# Shaping an antibody against YabP

The target is YabP, a sporulation protein from Bacillota. Its site is a set of strands and adjoining loops bearing both acidic and hydrophobic side chains, and the binder is an antibody Fv.

Target sequence: MENKGSPLYQLTLTNREVLSATGVLQVESFDDSQIVAATKLGPLVIKGEGLHITHLNLEEGQLTLEGVVSGIQYVEDRKAKLKTRSKGIMDRLFK

Starting design: VH: EVQLVQSGAEVKKPGASVKVSCKASGYTFTIDIMHWVRQAPGQGLEWIGTIYANSGKTTYRRKFQGRVTMTADTSTSTVYMELSSLRSEDTAVYYCARTNFEEHPSYVIDYWGQGTLVTVSS VL: DVQVTQSPSSLSASVGDRVTITCRSSQSRPPYSRHNYVSWYLHKPGKAPQLLIYEASNRASGVPDRFSGSGSGTDFTLTISSLQPEDFATYYCQQYYSSSYTFGQGTKVEIK

This is the structural model for those sequences.
């Protein structure tokens, strides 16, 4: 059945070792322990060890990575939440 | 056209430091992994280390740990390698090189700078 | 520490010869990776290295089809099916493993 009302964006994690994401707009930051991506569903932070990109197609919004994945978080970056002193969360995500 | 342009040749005395720059142009410098690789006279290629340009995270070959520092300035699309406590065996051509996943989605080095000769002599 | 050893260290060959260079790594790919990050480069004095093969067997863009790569695990091979005059150079294999990049010591291919 085709869904014509909404785009479908997916995040798939297989064995904590392979992560695939759609709706990826840009890779903001990347190294072997953390990847930060802008996505249609908001900023996405992926943490782990030995992380490496195996597929990246920004025209189609596709990102696949491998490694040992320890954390996956969509980050809410709204002014109201920043007023509640959520700076500590952002610091932990980028440290 | 992709270009990696390195700073010019250096002559140094033992115990000194050298800082080599590498400026990228011809593409958007965003998710680059930048490498430094050297070749001493009569020797093979030797990987020194890598910097993830956006995060600033570095990985150094163990042999260079404590003597090498790599930094990146994304506003100028430039990476730097500083090697300290120079010895005569550090005489080599130093290459910067890149891995860029938008053009080549694999862990390969697809472009190299022209090389920078660093000569260490007493 | 990953160690990457090439064989032979040098060889002499004639134009038209089939040349085989082997590369052995002390580490197979990590269990969480489905890719063999082994690459081959050609290097001539006074020039930057040139990528030939990536992920063990894929030819880079513009590389002639006389170059081929194979292998898995710890053992990898570069083959030049019919050596040309421009192929006399030093060849390096290189493994990416857990954020480290390790070159083999090189194989010098010389004219006989």
């Amino acid at each position: 059945m085709e869904n014509k009302g909404s785009p479908l964006y997916q995040l798939t994690l297989t064995n904590r070792e392979v992560l695939s994401a759609t709706g990826v707009l840009q890779v903001e930051s990347f190294d072997d322990s953390q990847i930060v991506a802008a996505t249609k569903l908001g900023p996405l932070v992926i943490k782990g060890e030995g992380l490496h990109i195996t597929h990246l197609n920004l025209e189609e919004g596709q990102l696949t990575l491998e490694g040992v994945v320890s954390g996956i978080q969509y980050v809410e970056d709204r002014k109201a939440k920043l007023k509640t002193r959520s700076k500590g969360i952002m610091d932990r995500l980028f440290k | 056209e992709v270009q990696l342009v390195q700073s010019g040749a250096e002559v140094k005395k033992p115990g000194a430091s050298v800082k080599v720059s590498c400026k990228a142009s011809g593409y958007t410098f965003t998710i680059d992994i930048m490498h430094w690789v050297r070749q001493a006279p009569g020797q093979g290629l030797e990987w020194i280390g890598t910097i993830y340009a956006n995060s600033g995270k570095t990985t150094y070959r163990r042999k260079f740990q404590g003597r090498v520092t790599m930094t990146a300035d994304t506003s100028t699309s430039t990476v730097y390698m500083e090697l300290s406590s120079l010895r005569s065996e550090d005489t080599a051509v130093y290459y910067c090189a890149r891995t860029n996943f938008e053009e080549h989605p694999s862990y390969v080095i697809d472009y190299w700078g022209q090389g920078t000769l660093v000569t260490v002599s007493s | 520490d990953v160690q990457v050893t090439q064989s032979p260290s040098s060889l002499s060959a004639s134009v038209g010869d089939r040349v085989t260079i082997t590369c052995r790594s002390s580490q197979s790919r990590p269990p969480y990776s489905r890719h063999n990050y082994v690459s081959w480069y050609l290097h001539k004095p006074g020039k930057a290295p040139q990528l030939l093969i990536y992920e063990a067997s894929n030819r880079a863009s513009g590389v002639p089809d006389r170059f081929s790569g194979s292998g898995s695990g710890t053992d990898f091979t570069l083959t030049i099916s019919s050596l040309q005059p421009e192929d006399f150079a030093t060849y390096y294999c290189q493994q990416y493993y857990s954020s480290s990049y390790t070159f083999g010591q090189g194989t010098k291919v010389e004219i006989k």

All structures and outcomes here are computed, so each verdict comes from a prediction and none from an assay. Binder residues are labelled heavy or light and numbered sequentially along each chain. Each candidate is made from the running best, initially the starting design, and its substitutions carry forward only if predicted binding is improved.

## CDR-H2, CDR-L1 and their neighbours

Q: Heavy Y52 rests against target F30 and D31, and light S33 hydrogen-bonds to target E66. What do heavy Y52L and light S33T do together?

A: Predicted binding is greatly reduced, and no reliable pose emerges. Losing the aromatic ring may be responsible, but the two substitutions cannot be separated.

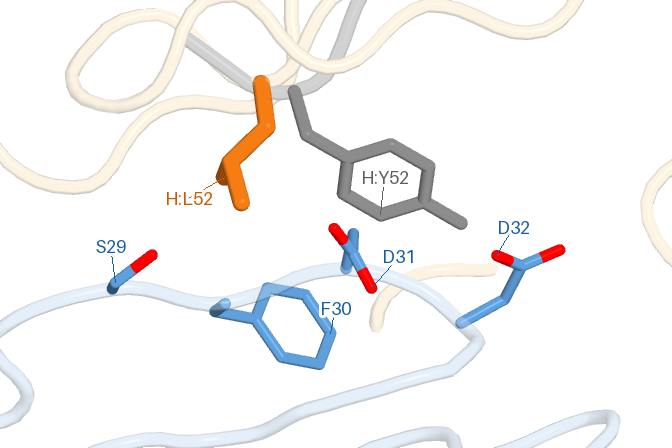
Heavy Y52L beside target F30, D31 and D32, with the old side chain gray, the new one orange and target residues blue. These views use one predicted model apiece and draw its polar contacts as dashes; the description keeps to bonds found in a majority of the models.

Q: Heavy I31 touches target V27, and heavy S55 hydrogen-bonds to target D31. How does a candidate with heavy I31M and S55E fare?

A: Its predicted binding is reduced, and its placement is uncertain. Glutamate could be repelled by target D31, though the methionine may also contribute.

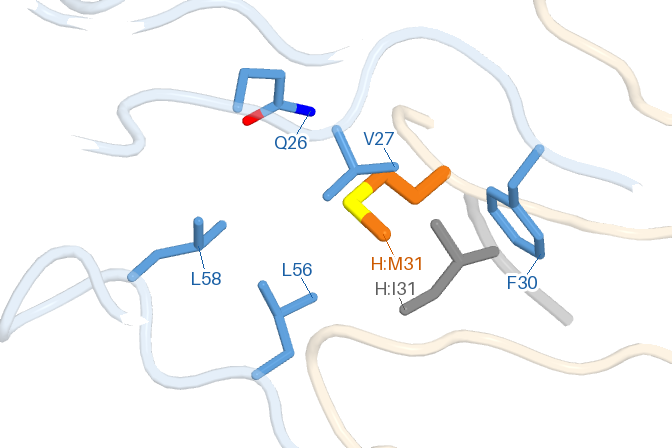
Heavy I31M with target V27, L56 and L58.

Q: What if heavy S55Y alone replaces that partner of target D31?

A: Predicted binding is sharply reduced, with no dependable pose. A tyrosine ring is probably too bulky for the space serine occupies.

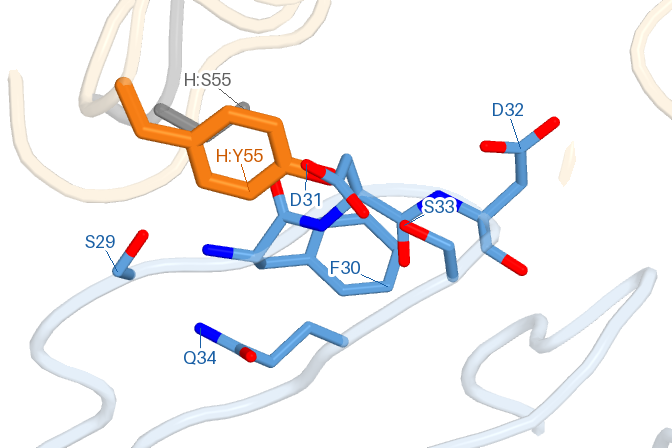
Heavy S55Y near target F30, D31 and D32.

Q: What follows from light S33N, at the serine bonded to target E66?

A: Predicted binding is essentially unchanged. The asparagine only grazes target H52 and E66, which suggests that the original hydrogen bond is dispensable.

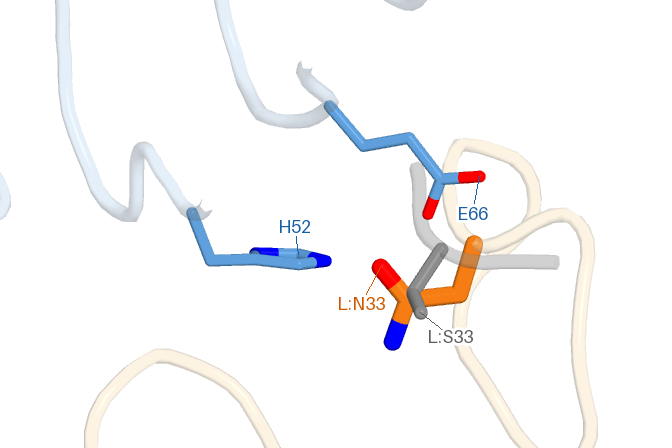
Light S33N with target H52 and E66.

Q: Heavy P105 brushes target T54, while light R34 lies against target E66 and bonds to it through its own backbone. What about heavy P105S with light R34S?

A: The pair leaves predicted binding about unchanged. In a shifted pose, heavy S105 meets target T54, and light Y32 trades target V68 for E66. Light S34 keeps the backbone hydrogen bond, which apparently does not need arginine.

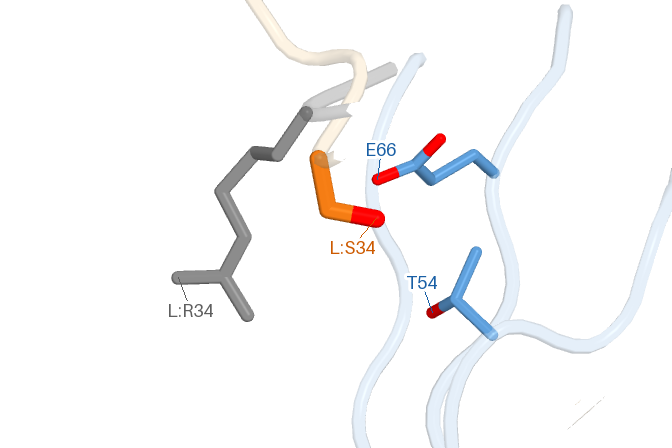
Light R34S with target T54 and E66.

Q: Heavy Y52 contacts target F30 and D31, and heavy S55 bonds to that same aspartate. What happens with heavy Y52F and S55T?

A: Predicted binding is roughly unchanged, although the antibody shifts. Heavy F52 meets target V27 and F30, and heavy T55 meets target E28. Heavy K57 loses its salt bridge to target D32, perhaps offset by gains such as a backbone hydrogen bond between heavy F101 and target L56.

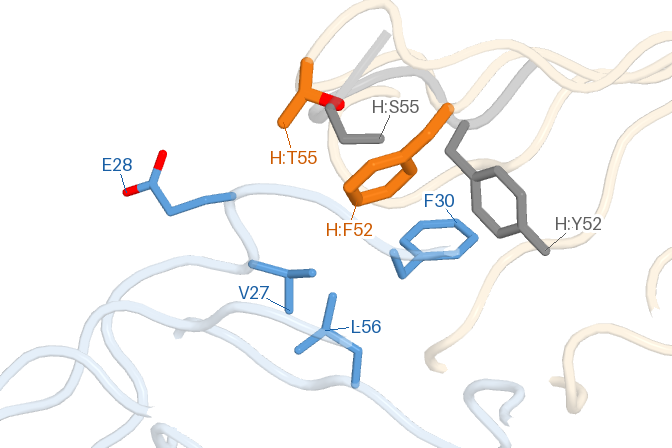
Heavy Y52F and S55T with target V27, E28 and F30.

Q: How does heavy Y52R fare, putting a positive charge where the ring meets target F30 and D31?

A: Predicted binding is greatly reduced, and the complex cannot be placed with confidence. Despite the nearby acids, flexible arginine seems a poor substitute for a ring against target F30.

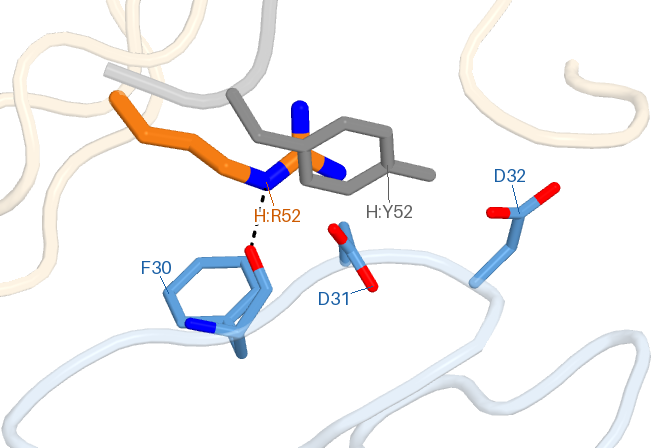
Heavy Y52R with target F30, D31 and D32.

## CDR-H1, CDR-H2 and CDR-L3

Q: Heavy I33 sits against target F30, and heavy S55 bonds to target D31. What comes of heavy I33V with S55T?

A: Predicted binding is improved, and this becomes the running best. Heavy V33 still touches target F30, heavy T55 both bonds to and presses against target D31, and heavy T59 gains a hydrogen bond to target D32. Light Y32 exchanges target V68 for E66. Small size adjustments may seat the loops better, though neither substitution earns the credit alone.

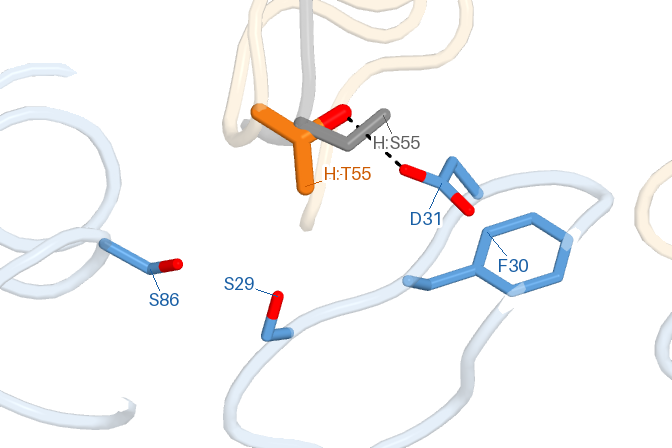
Heavy S55T with target S29, F30 and D31.

Q: Light S98 has no consistent contact with the target. What does light S98R do?

A: It gives improved predicted binding and joins the running best. The arginine has no steady partner either, so contacts do not explain the gain. Longer-range attraction to the acidic site is one possibility.

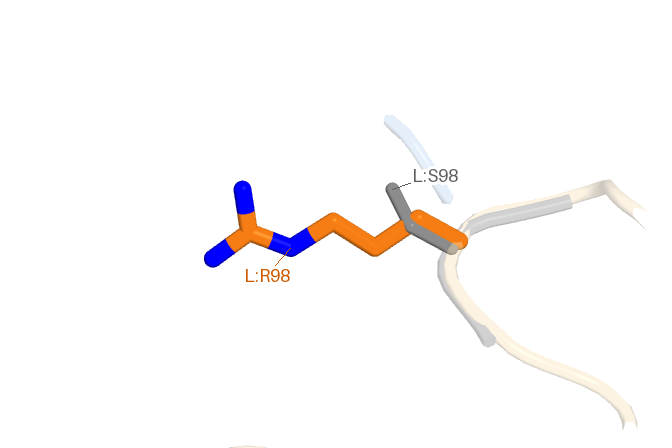
Light S98R, with no target residue close enough to draw.

## CDR-H3 and the flanking loops

Q: In the running best, heavy P105 rests on target T54. What is the effect of heavy P105Q?

A: Predicted binding is strongly reduced, leaving no trustworthy pose. Proline restricts the backbone and may favor a loop shape that the longer, flexible glutamine disturbs.

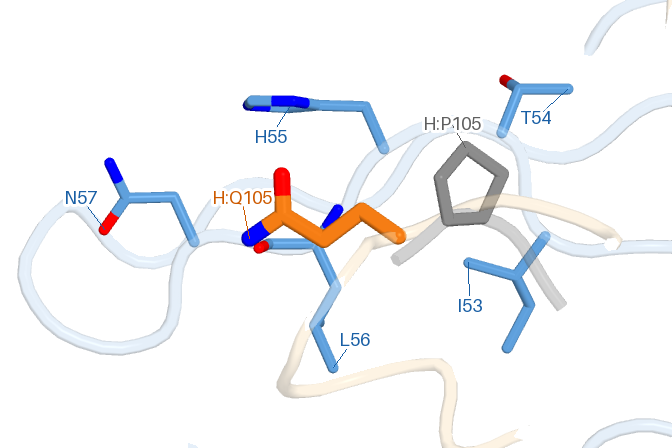
Heavy P105Q with target I53, T54 and L56.

Q: Heavy S106 touches target F30 and I53, bonding to the latter's backbone through both its own backbone and its side chain. Light H35 touches target T54 and bonds to E66. What about heavy S106R with light H35G?

A: Predicted binding is greatly reduced, and the pose is unresolved. Arginine may crowd a tight backbone pairing, while glycine removes the histidine's contacts. Either could account for the result.

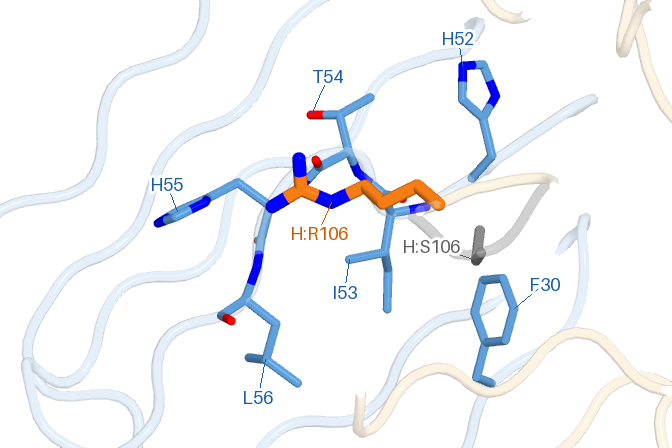
Heavy S106R with target F30, I53 and T54.

Q: Heavy Y52 now lies against target F30, D31 and D32. What does heavy Y52F do by itself?

A: Here predicted binding is sharply reduced. The pose shifts, the ring meets target V27 and F30, and heavy T55 leaves target D31 for E28. The hydroxyl may help align this loop. Its value seems to depend on context, since the earlier candidate with heavy F52 matched the starting design.

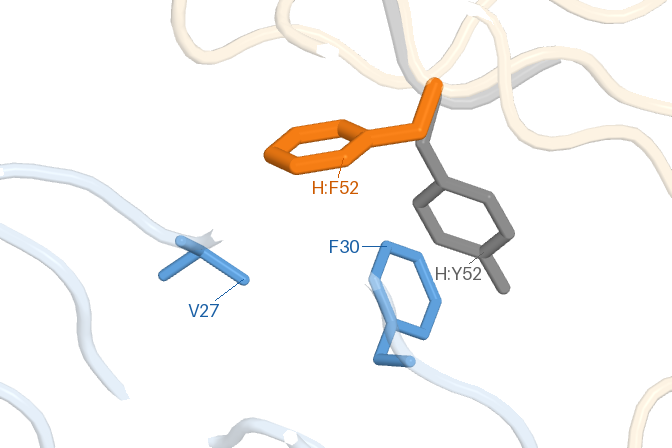
Heavy Y52F with target V27 and F30.

Q: Heavy N54 hydrogen-bonds to target S29 and the backbone of target E28, while heavy E102 skims target L56. How do heavy N54V and E102L fare?

A: The antibody adopts a different pose, with greatly reduced predicted binding. Heavy V54 only brushes target F30, as heavy L102 does target I53. Valine cannot make asparagine's side-chain hydrogen bonds, a plausible cause that this pair does not isolate.

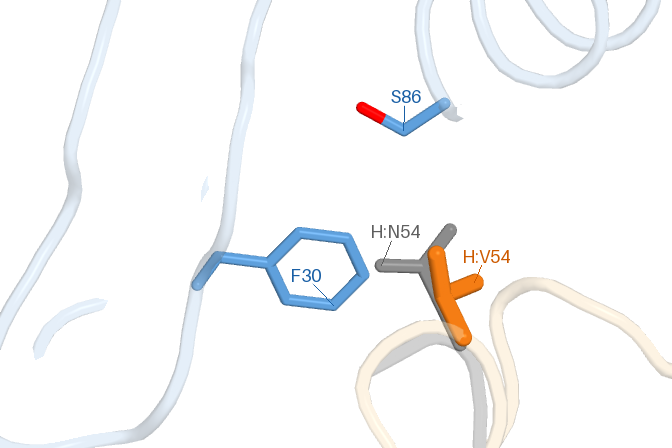
Heavy N54V with target F30 and S86.

## CDR-H3 and the light-chain loops

Q: Heavy P105 contacts target T54, and light S99 touches and bonds to target D32. What follows from heavy P105I with light S99N?

A: Predicted binding is reduced by a wide margin. In a shifted pose, heavy I105 has no lasting contact, light N99 bonds to target D31, and heavy T55 loses its bond to that residue. An altered CDR-H3 shape or competition for the aspartate could be responsible.

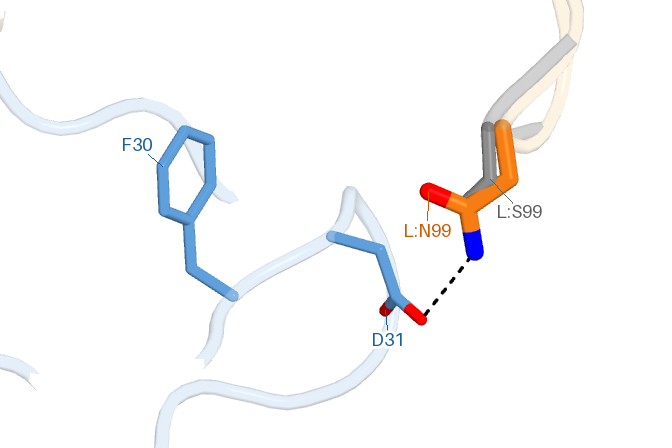
Light S99N with target F30 and D31.

Q: Heavy F101 nestles among target F30, I53 and L56, and light Y32 lies on target E17, E66 and G67. What do heavy F101Y and light Y32S do?

A: Predicted binding is improved, and both enter the running best. Heavy Y101 keeps the ring's contacts and adds target V27, which heavy I31 releases. Light S32 hydrogen-bonds to target N15 and E17. Broader packing, a better polar match or both may explain the gain.

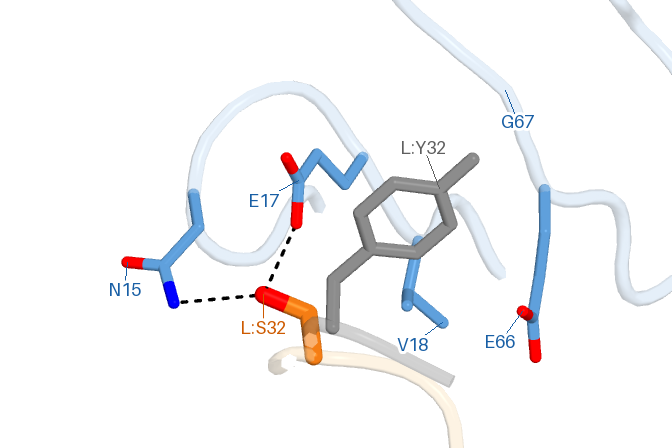
Light Y32S with target N15, E17 and E66.

Q: Heavy E102 grazes target L56 and L58, and light S99 still bonds to target D32. What about heavy E102D with light S99R?

A: This candidate's predicted binding is greatly reduced. Light R99 forms a salt bridge with target D32, but the pose shifts. Fitting in the long side chain may cost more than the charge pair returns, although heavy D102 could share the blame.

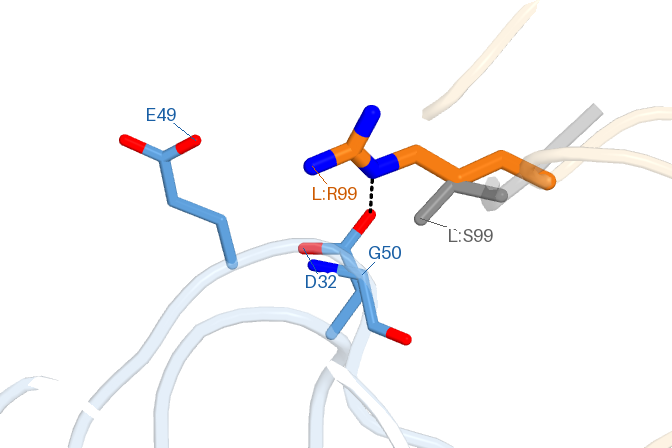
Light S99R with target D32, E49 and G50.

Q: With heavy P105 still against target T54, what does heavy P105S do alone?

A: Predicted binding is reduced, even though serine keeps that contact and adds a hydrogen bond to the backbone of target T54. Proline's rigidity may be worth more in this design than it was earlier, when the same substitution was tolerated alongside light R34S.

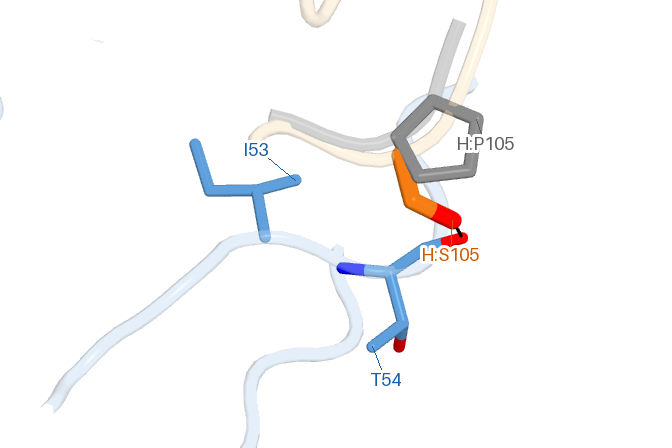
Heavy P105S with target I53 and T54.

## The whole interface

The overall best carries heavy I33V, S55T and F101Y with light Y32S and S98R. Its predicted binding is greatly improved over the start, and its interface is modelled with confidence.

Final design: VH: EVQLVQSGAEVKKPGASVKVSCKASGYTFTIDVMHWVRQAPGQGLEWIGTIYANTGKTTYRRKFQGRVTMTADTSTSTVYMELSSLRSEDTAVYYCARTNYEEHPSYVIDYWGQGTLVTVSS VL: DVQVTQSPSSLSASVGDRVTITCRSSQSRPPSSRHNYVSWYLHKPGKAPQLLIYEASNRASGVPDRFSGSGSGTDFTLTISSLQPEDFATYYCQQYYRSSYTFGQGTKVEIK

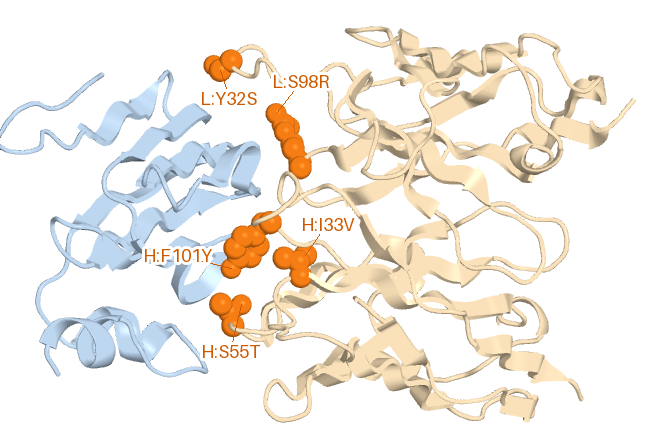
The final complex, with the target pale blue, the binder pale orange and side chains that differ from the start as orange spheres.

Around target F30, the predictions favor aromatic and compact hydrophobic side chains: tyrosine at heavy 52 and 101, with valine at heavy 33. At target D31 and D32 they favor small hydroxyl-bearing residues, namely heavy T55, heavy T59 and light S99, beside the salt bridge from heavy K57.

Along target I53 and T54, they favor rigid heavy P105 and small heavy S106, which pairs with the strand's backbone. Heavy Y107 and light Y37 and Y96 surround target H52, though none is varied here. Polar light S32 and H35 meet target E17 and E66 respectively, and arginine is preferred at light 98 without any steady contact.

The predictions argue against replacing heavy Y52 or P105 and against a bulky residue at heavy 55. Less certainly, since the evidence comes from paired substitutions, they also disfavor an acid at heavy 55, larger residues at heavy 106 or light 99, and removing the polar side chains of heavy N54 or light H35.